Antibody substitutions against the J domain of C63.13

A helical lysine, flanked by tyrosines, a leucine and other lysines, marks this site on the J domain of the uncharacterized J domain-containing protein C63.13 from Schizosaccharomyces pombe. The binder is an antibody Fv. All structures and binding outcomes here are computational estimates, and none has been measured.

Target sequence: DYYAILNITPKASAEEIKYAYKKAALETHPDRVSPSARARATEQFQLVNEAYYVLSDNSRRAQYDRES

Starting design: VH: QVQLVQSGAEVKKPGSSVKVSCKASGYTFSSYDLEWVRQAPGQGLEWMGIILPRDNSEFYNQRFKGRVTITADESTSTAYMELSSLRSEDTAVYYCARAIGPFDDGLGLWGQGTLVTVSS VL: DIVMTQTPLSLSVTPGQPASISCRSSQSLLMINGTSSLHWYLQKPGQSPQLLIYEVSKRASGVPDRFSGSGSGTDFTLKISRVEAEDVGVYYCMQTSQFPVTFGQGTKLEIK

Co-folded model of the target and the binder:
Amino acid sequence: DYYAILNITPKASAEEIKYAYKKAALETHPDRVSPSARARATEQFQLVNEAYYVLSDNSRRAQYDRES
Amino acid sequence: QVQLVQSGAEVKKPGSSVKVSCKASGYTFSSYDLEWVRQAPGQGLEWMGIILPRDNSEFYNQRFKGRVTITADESTSTAYMELSSLRSEDTAVYYCARAIGPFDDGLGLWGQGTLVTVSS
Amino acid sequence: DIVMTQTPLSLSVTPGQPASISCRSSQSLLMINGTSSLHWYLQKPGQSPQLLIYEVSKRASGVPDRFSGSGSGTDFTLKISRVEAEDVGVYYCMQTSQFPVTFGQGTKLEIK
């Protein structure tokens, strides 16, 4: 669930999605963790980027909301 | 008047630390991200880091390797940047800057800059 | 880290003539709602930087319409349709698509 990945509700505005992405990207950034945790952090960072790719575009978001 | 006012110029010895303040006025401090950018004499702009003041979330440019700390005090509407283990190459003008809008990334409001000179 | 490369590093322009500054990123900048997180600043002599253009093409308040920005992917351009004396200074591009935020190395504009 992309909304859960960004810690927002499905009612979030485009502006709220943008800010949620910035915060999630900061929190999951691989540079913030020890070398032993970087693979997992990179995985989570990629999920955050995927969620944002879908939710930040009006057409992709609308399609996602219809299919879920 | 919406503005960012920074503390005055400092002269420091190698190995010491400096803490620059950035006082915001005329807007809701916690609604906007604050960023720190420095400029060595005759050089370009170098991004140091960002703070989201509402929850004190921050991210630093890894080039500083733990030497930079950015904090914010909402009660005084003031952000701080502390750079430790100073070297001569840290001689620069240090700027604080605010995003143009609450959800924007472009830096629309800049402090006047603080010259920090590191010399023996 | 995304490296931002500006060309030219310096240009000298006759007043009234156009100027163009290129900014190229080492990685494609994510496109969001039809735009990228690429911004332009002017630093006039002795002053703090000031925002000219944000999100590729949006002019900041008070910026004359002779300034325009365009581009996508890795290639971005700032254009000044008619250079005026007040346009002297150093121009920087900046990407905020991913952390850490990075600037181009700057382009110095002079009047000849």
């Amino acid at each position: 669930d992309y909304y859960a990945i960004l810690n927002i509700t499905p009612k979030a505005s485009a502006e709220e999605i943008k800010y949620a992405y910035k915060k999630a990207a900061l929190e999951t950034h691989p540079d913030r963790v020890s070398p032993s945790a970087r693979a997992r952090a990179t995985e989570q960072f990629q999920l955050v980027n995927e969620a944002y790719y879908v939710l930040s575009d009006n057409s992709r978001r609308a399609q996602y909301d219809r299919e879920s | 008047q919406v503005q960012l006012v920074q503390s005055g110029a400092e002269v420091k010895k190698p190995g010491s630390s400096v803490k620059v303040s950035c006082k915001a006025s005329g807007y809701t401090f916690s609604s906007y991200d604050l960023e720190w950018v420095r400029q060595a004499p005759g050089q370009g702009l170098e991004w140091m880091g960002i703070i989201l003041p509402r929850d004190n979330s921050e991210f630093y440019n890894q080039r500083f390797k733990g030497r930079v700390t950015i904090t914010a005090d909402e009660s005084t509407s003031t952000a701080y940047m502390e750079l430790s283990s100073l070297r001569s190459e840290d001689t620069a003008v240090y700027y604080c800057a605010r995003a143009i809008g609450p959800f924007d990334d472009g830096l629309g409001l800049w402090g006047q800059g603080t010259l920090v000179t590191v010399s023996s | 880290d995304i490296v931002m490369t500006q060309t030219p590093l310096s240009l000298s322009v006759t007043p009234g003539q156009p100027a163009s500054i290129s900014c190229r990123s080492s990685q494609s900048l994510l496109m969001i709602n039809g735009t990228s997180s690429l911004h332009w600043y002017l630093q006039k002599p002795g002053q703090s930087p000031q925002l000219l253009i944000y999100e590729v093409s949006k002019r900041a308040s008070g910026v004359p319409d002779r300034f325009s920005g365009s581009g996508s992917g890795t290639d971005f351009t700032l254009k000044i349709s008619r250079v005026e004396a007040e346009d002297v200074g150093v121009y920087y591009c900046m990407q905020t698509s991913q952390f850490p935020v990075t600037f181009g190395q700057g382009t110095k504009l002079e009047i000849k």

Binder residues are marked HC (heavy chain) or LC (light chain) and numbered sequentially along each chain. Unmarked residues belong to the target. At the start, that lysine, K22, forms salt bridges with HC D33 and HC D105, while K18 pairs with LC E55 and K23 with HC D55. Each variant is made from the best design so far and compared with it, and only improvements carry forward.

Is the variant with HC F59D and LC N33F predicted to be a stronger binder?

Result: No, it is predicted to be weaker. Beforehand, HC F59 rests against L26 and H29, and LC N33 hydrogen-bonds to the backbone of S56. The variant cannot be placed reliably on the target. Losing the nonpolar ring or the hydrogen-bonding amide could each be responsible.

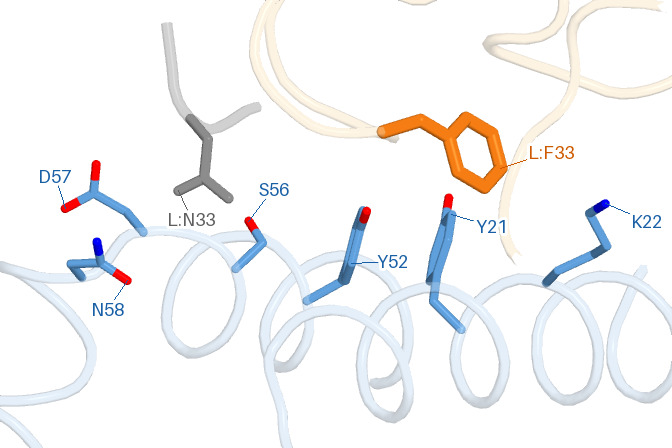
LC N33F is laid onto the earlier pose near Y52 and S56, with the old side chain gray, the new one orange and target residues blue. These views use one predicted model apiece and draw its polar contacts as dashes; a bond that most other predictions lack is treated as absent in the text.

Would HC L52V with LC E55Q likely compromise the binder's hold?

Result: Yes, the predicted hold is much weaker. HC L52 originally lies against Y19 and L26, and LC E55 pairs with K18. No dependable pose emerges, but valine has less reach and glutamine has no charge, so both contacts may suffer.

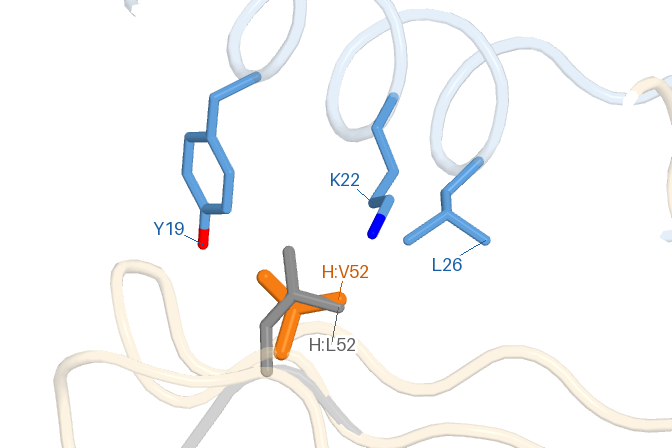
HC L52V is overlaid on the earlier pose beside Y19, K22 and L26.

Are HC F59Y, LC I32Y and LC N33H together expected to enhance or reduce affinity?

Result: They are expected to reduce it. The substitutions add a hydroxyl to the ring beside L26 and H29, enlarge the side chain meeting Y52 and S56, and replace the amide bonded to S56. With the new pose uncertain, the cause remains open.

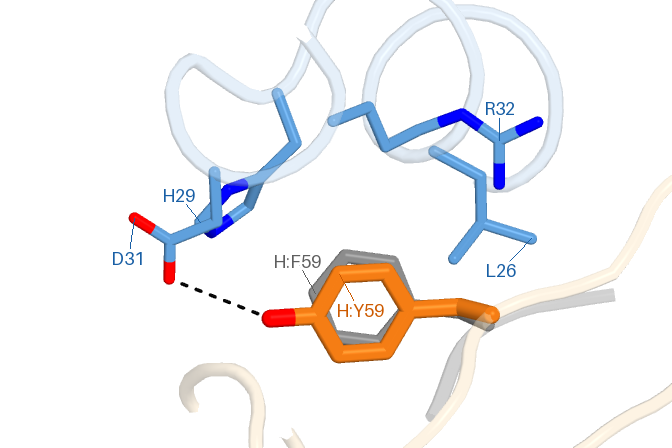
HC F59Y is shown with L26, H29, D31 and R32.

Does combining HC S57G, LC I32L and LC S97P sacrifice predicted binding strength?

Result: No, predicted strength is roughly preserved. HC position 57 trades a glancing contact with K23 for one with L26, and LC L32 loses the isoleucine's contacts with Y52 and S56. However, LC P97 gains a backbone hydrogen bond with Y21, which the serine only grazes. LC Q98 also bonds to Y21, and HC D104 pairs with K18. Gains and losses may cancel, and the starting design stays.

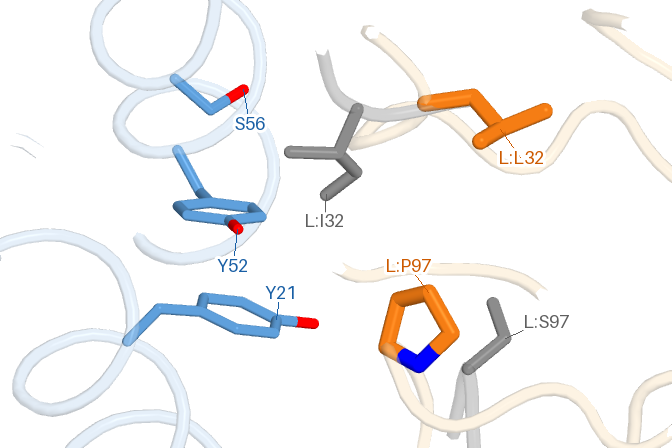
LC I32L and LC S97P appear with Y21, Y52 and S56.

Is the HC S57I variant predicted to be a stronger binder?

Result: Yes, it is predicted to be stronger. Serine at this CDR-H2 position only brushes K23, whereas isoleucine settles against K23, L26 and E27. Lysine and glutamate have hydrocarbon stems beneath their charged tips, so the larger side chain probably buries a nonpolar patch around L26. This becomes the best design so far.

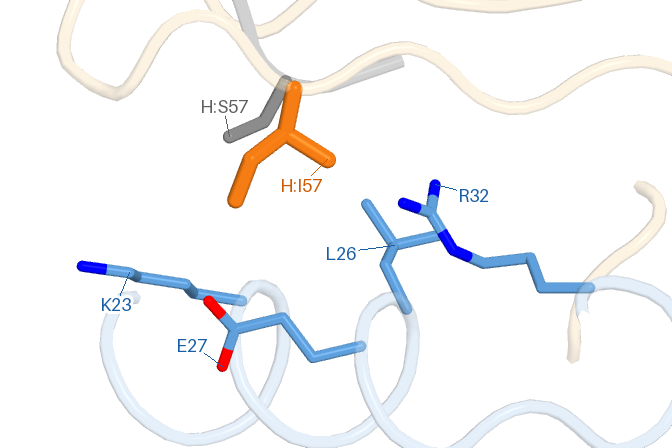
HC S57I is shown among K23, L26, E27 and R32.

Would HC R54W with HC E58Y likely compromise the hold on the target?

Result: Yes, a large loss is predicted. In the best design so far, HC R54 leans on Y19 and HC E58 has a backbone hydrogen bond with R32. The variant has no trustworthy pose. The bulky aromatics may fit CDR-H2 poorly, though their effects cannot be separated.

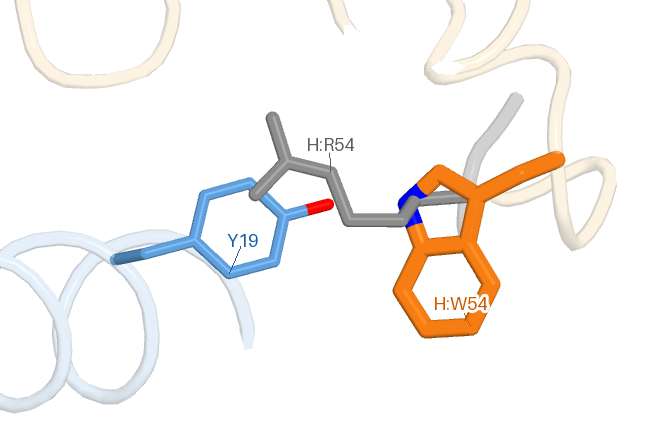
HC R54W is laid onto the earlier pose next to Y19.

Is LC I32F expected to be affinity-enhancing or affinity-reducing?

Result: It is expected to be neither. LC I32, in CDR-L1, now contacts Y53. Phenylalanine spreads across N49, Y52 and Y53 and adds a backbone hydrogen bond with R60, while HC D33 gains a hydrogen bond to Y19. These richer contacts do not explain the unchanged outcome, and the variant is set aside.

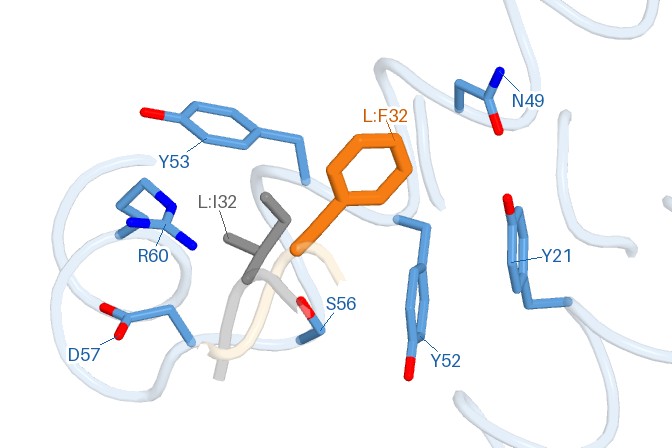
LC I32F appears with N49, Y52, Y53 and R60.

Do HC R54W, HC F59K and LC F99N together sacrifice predicted binding strength?

Result: Yes, much of the predicted strength is sacrificed. Before substitution, HC R54 meets Y19, and HC F59 covers L26, H29, D31 and R32. LC F99, in CDR-L3, lies against K22 and L26 and makes a backbone hydrogen bond with H29. The new pose is unresolved, but replacing both rings with polar groups plausibly leaves L26 poorly covered.

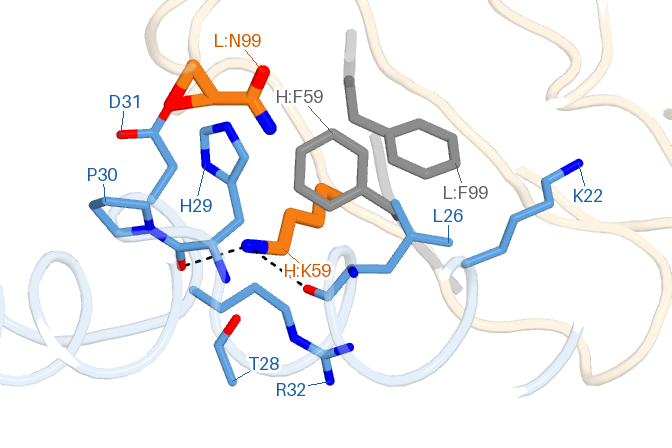
HC F59K and LC F99N are shown near K22, L26, H29 and R32.

Is the variant with HC D55A and LC I32F predicted to bind more strongly?

Result: Yes, stronger binding is predicted. HC A55 still touches K23 but gives up the aspartate's salt bridge to it and hydrogen bond to Y19. LC F32 again extends from Y53 to N49, Y52 and R60. Elsewhere, HC D33 now touches and hydrogen-bonds to Y19, and HC I57 exchanges K23 for R32. Since LC I32F alone is neutral, the alanine appears to help in this setting, although the contacts do not clearly show why. Both substitutions carry forward.

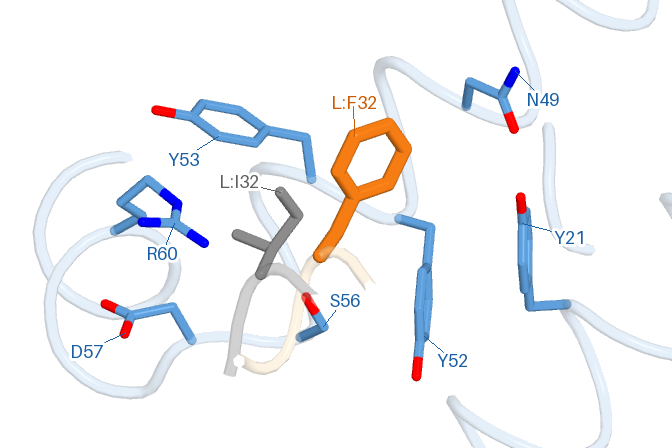
LC I32F is drawn beside N49, Y52, Y53, S56 and R60.

Would HC A55D with HC I57K likely compromise the binder's hold?

Result: Yes, the modelled hold is severely compromised. HC A55 contacts K23 beforehand, and HC I57 contacts L26, E27 and R32. The variant finds no reliable placement. Because earlier designs accommodate HC D55, suspicion falls on the lysine, which would bring a positive charge near L26 and R32.

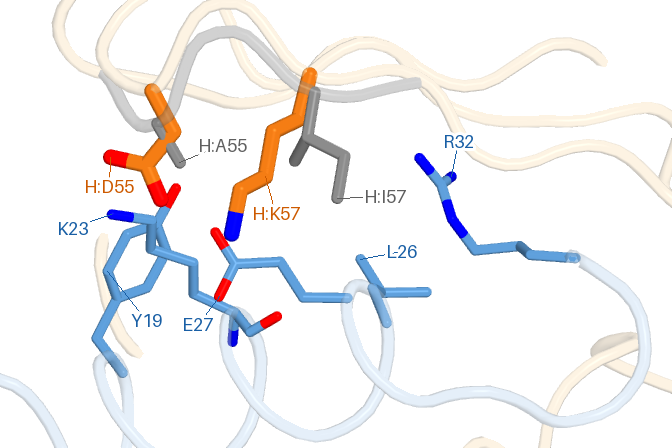
HC I57K and HC A55D are overlaid on the earlier pose with Y19, K23, L26, E27 and R32.

Is HC D33T expected to enhance or reduce affinity?

Result: It is expected to reduce affinity sharply. HC D33, in CDR-H1, forms a salt bridge with K22 and both touches and hydrogen-bonds to Y19. Threonine's placement is uncertain. It offers a hydroxyl but no charge, suggesting that K22 needs an acidic partner here.

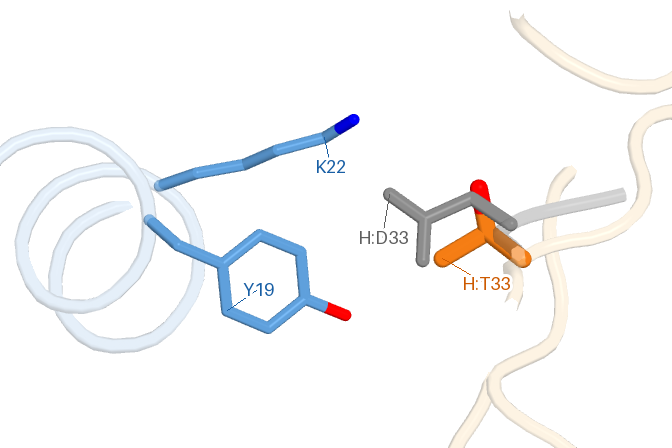
HC D33T is laid onto the earlier pose beside Y19 and K22.

Does HC I57W with LC F32E sacrifice predicted binding strength?

Result: Yes, predicted strength falls steeply. The binder adopts a different pose. HC W57 meets K18, Y19 and K22 instead of L26, E27 and R32. LC E32 leaves the Y52 and Y53 patch for A4, I8 and P10, close to the like charge of D1. The original arrangement presumably cannot accommodate the large indole, the new carboxylate, or both.

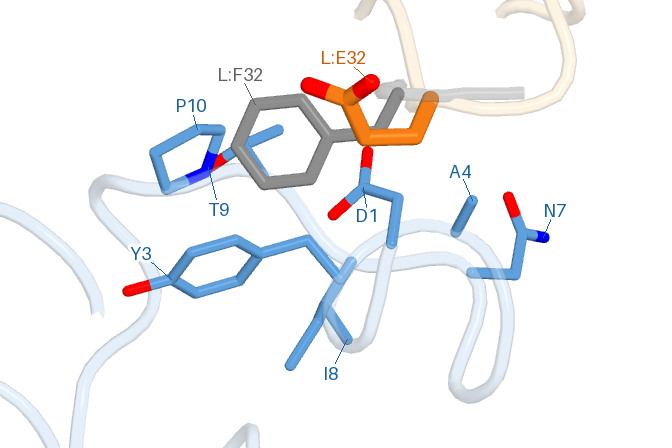
LC F32E appears near D1, A4, I8 and P10, with the old binder laid onto the new pose.

Is the variant with HC L52M, HC A55I and LC N33D predicted to be a stronger binder?

Result: No, it is predicted to be far weaker. HC M52 keeps Y19 and L26 and adds K22, while HC I55 stays against K23. LC D33 remains beside S56 but trades the asparagine's hydrogen bond to Y52 for a salt bridge with K18. That lysine also gains a hydrogen bond with LC T35 and loses a backbone one with HC F103. This rearrangement may be costly, but the contacts do not account for so large a drop.

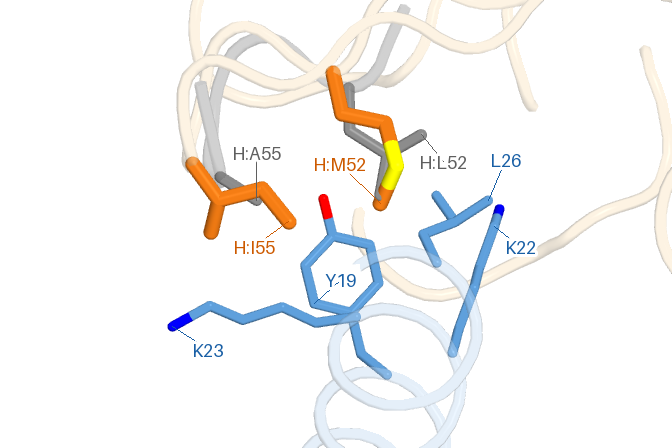
HC L52M and HC A55I are shown with Y19, K22, K23 and L26.

Would HC D33Q likely compromise the hold on the target?

Result: Yes, a much looser hold is predicted. No dependable pose shows what replaces the aspartate's contacts with Y19 and K22. Glutamine can hydrogen-bond but is longer and neutral, so polarity alone again seems insufficient.

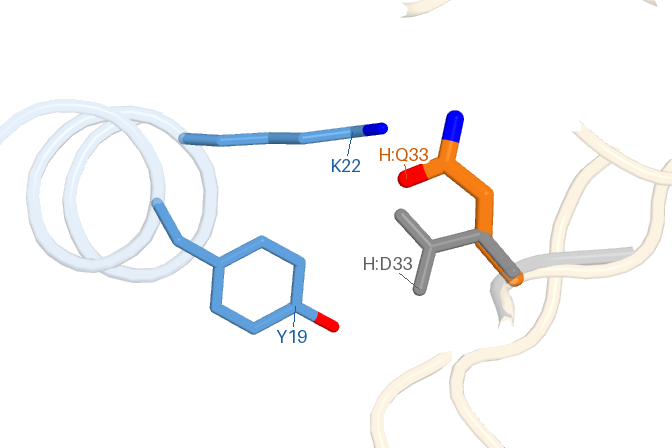
HC D33Q is overlaid on the earlier pose near Y19 and K22.

Are HC L52T, HC F103Y and HC D104L together expected to be affinity-enhancing or affinity-reducing?

Result: They are expected to be strongly reducing. Beforehand, HC L52 spans Y19 and L26. In CDR-H3, HC F103 rests on E15 and Y19 with a backbone hydrogen bond to K18, and HC D104 grazes K18 and K22. The variant's pose is unclear. Adding hydroxyls at nonpolar contacts and removing an acid near lysines could all contribute.

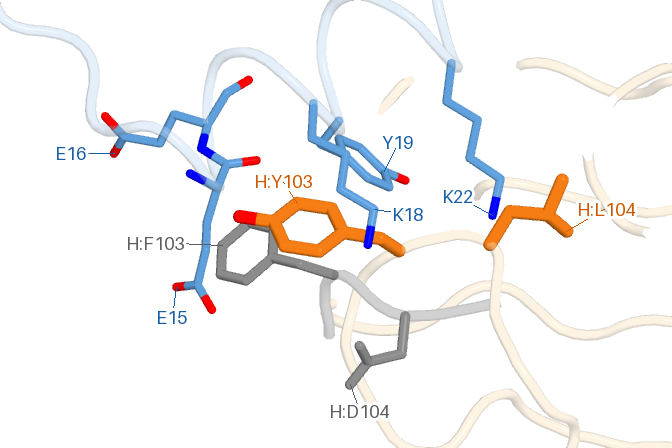
HC F103Y and HC D104L are laid onto the earlier pose with E15, K18, Y19 and K22.

Does HC D33M sacrifice predicted binding strength?

Result: Yes, the predicted loss is large. Methionine could offer nonpolar contact to Y19 but cannot replace the salt bridge with K22, and the variant has no reliable pose. Threonine, glutamine and methionine differ in shape and polarity yet fare alike, which points to the missing carboxylate.

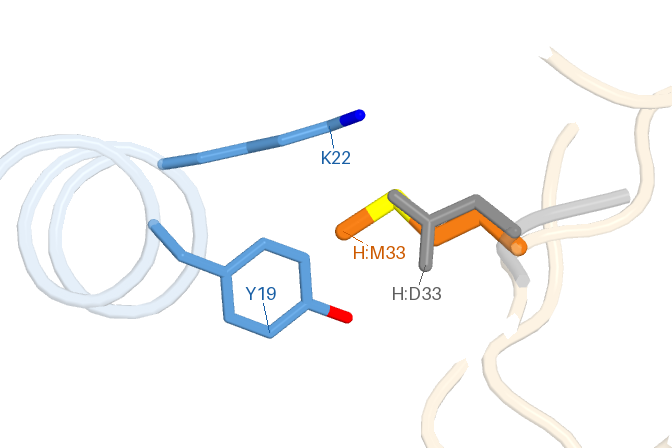
HC D33M is superimposed on the earlier pose beside Y19 and K22.

Is the variant with HC I57L and HC F59D predicted to bind more strongly?

Result: No, weaker binding is predicted. HC L57 keeps E27 and reaches K23 but loses L26 and R32. HC D59 retains L26 and forms a salt bridge with R32, giving up the ring's contacts with H29 and D31. Hydrogen bonds also vanish between HC F103 and K18, LC N33 and Y52, and LC F99 and H29. The new charge pair apparently cannot compensate for a poorer overall fit.

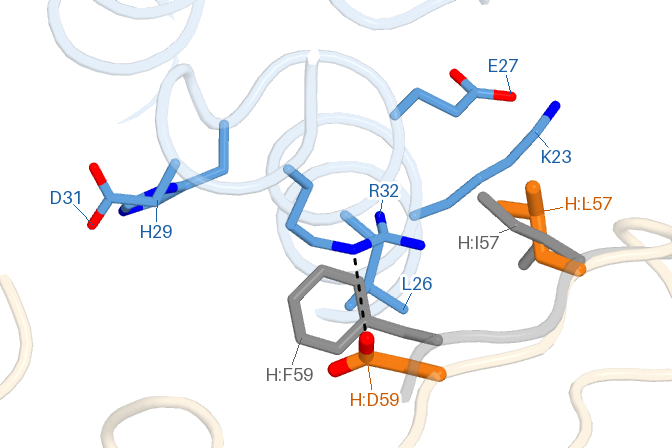
HC I57L and HC F59D appear with K23, L26, E27, H29, D31 and R32.

Would HC P53L, HC A55D and LC V101Y together likely compromise the binder's hold?

Result: Unlikely; the hold is predicted to tighten. Where alanine simply touches K23, HC D55 lies against both Y19 and K23, restoring the hydrogen bond and salt bridge. HC L52 also reaches K23, while HC D33 releases Y19. Neither proline nor leucine at HC position 53 contacts the target steadily, and LC Y101 only skims K22, where valine makes no lasting contact. These substitutions may act by shaping the loops, but none of the three can be credited alone. All carry forward.

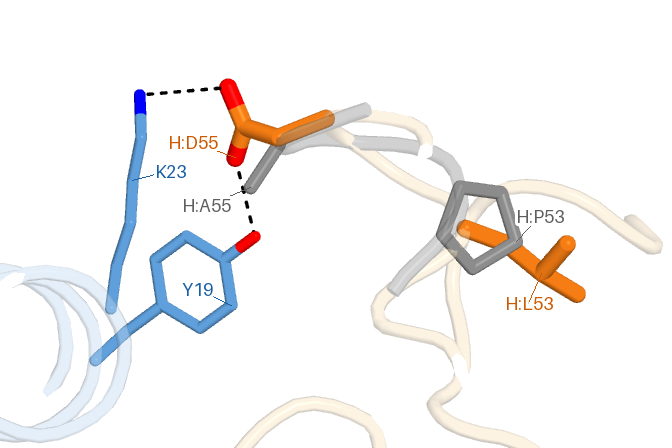
HC A55D and HC P53L are shown with Y19 and K23.

This variant is the best overall and is predicted to bind far better than the starting design, with a confidently modelled interface. Its net substitutions are HC P53L, HC S57I, LC I32F and LC V101Y.

Final design: VH: QVQLVQSGAEVKKPGSSVKVSCKASGYTFSSYDLEWVRQAPGQGLEWMGIILLRDNIEFYNQRFKGRVTITADESTSTAYMELSSLRSEDTAVYYCARAIGPFDDGLGLWGQGTLVTVSS VL: DIVMTQTPLSLSVTPGQPASISCRSSQSLLMFNGTSSLHWYLQKPGQSPQLLIYEVSKRASGVPDRFSGSGSGTDFTLKISRVEAEDVGVYYCMQTSQFPYTFGQGTKLEIK

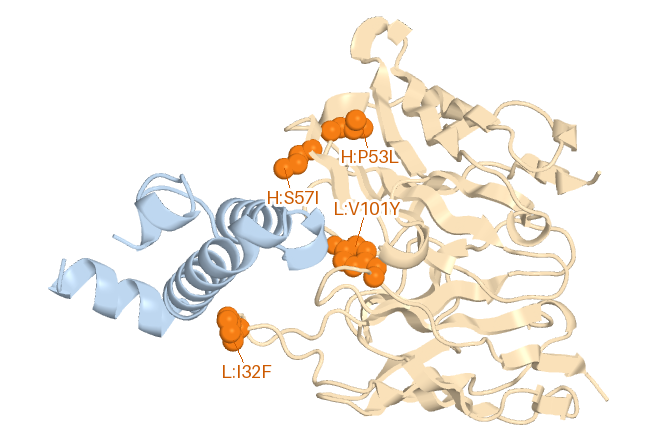
The whole final complex is shown with the target pale blue, the binder pale orange and side chains that differ from the start as orange spheres.

Against this target, the predictions favor acidic side chains facing the lysines: HC D33 and HC D105 at K22, and LC E55 at K18. The evidence is clearest for HC D33, where every neutral replacement tried causes a large predicted loss. HC position 55, facing K23, depends on context, since alanine and aspartate each appear in an improved design.

Around these charges, the predictions favor nonpolar side chains of suitable size. HC L52 and HC F103 cover Y19 alongside HC R54, while HC L52, HC I57, HC F59 and LC F99 surround L26. Isoleucine at HC position 57 is the only substitution that improves the design when made alone. Near Y52 and Y53, the favored design carries LC F32, which is neutral by itself, and keeps LC N33 beside S56. The predictions argue against putting charges at HC positions 57 and 59 or LC position 32, shortening HC L52, and introducing tryptophan at HC positions 54 or 57, although these cautions all rest on variants with several substitutions.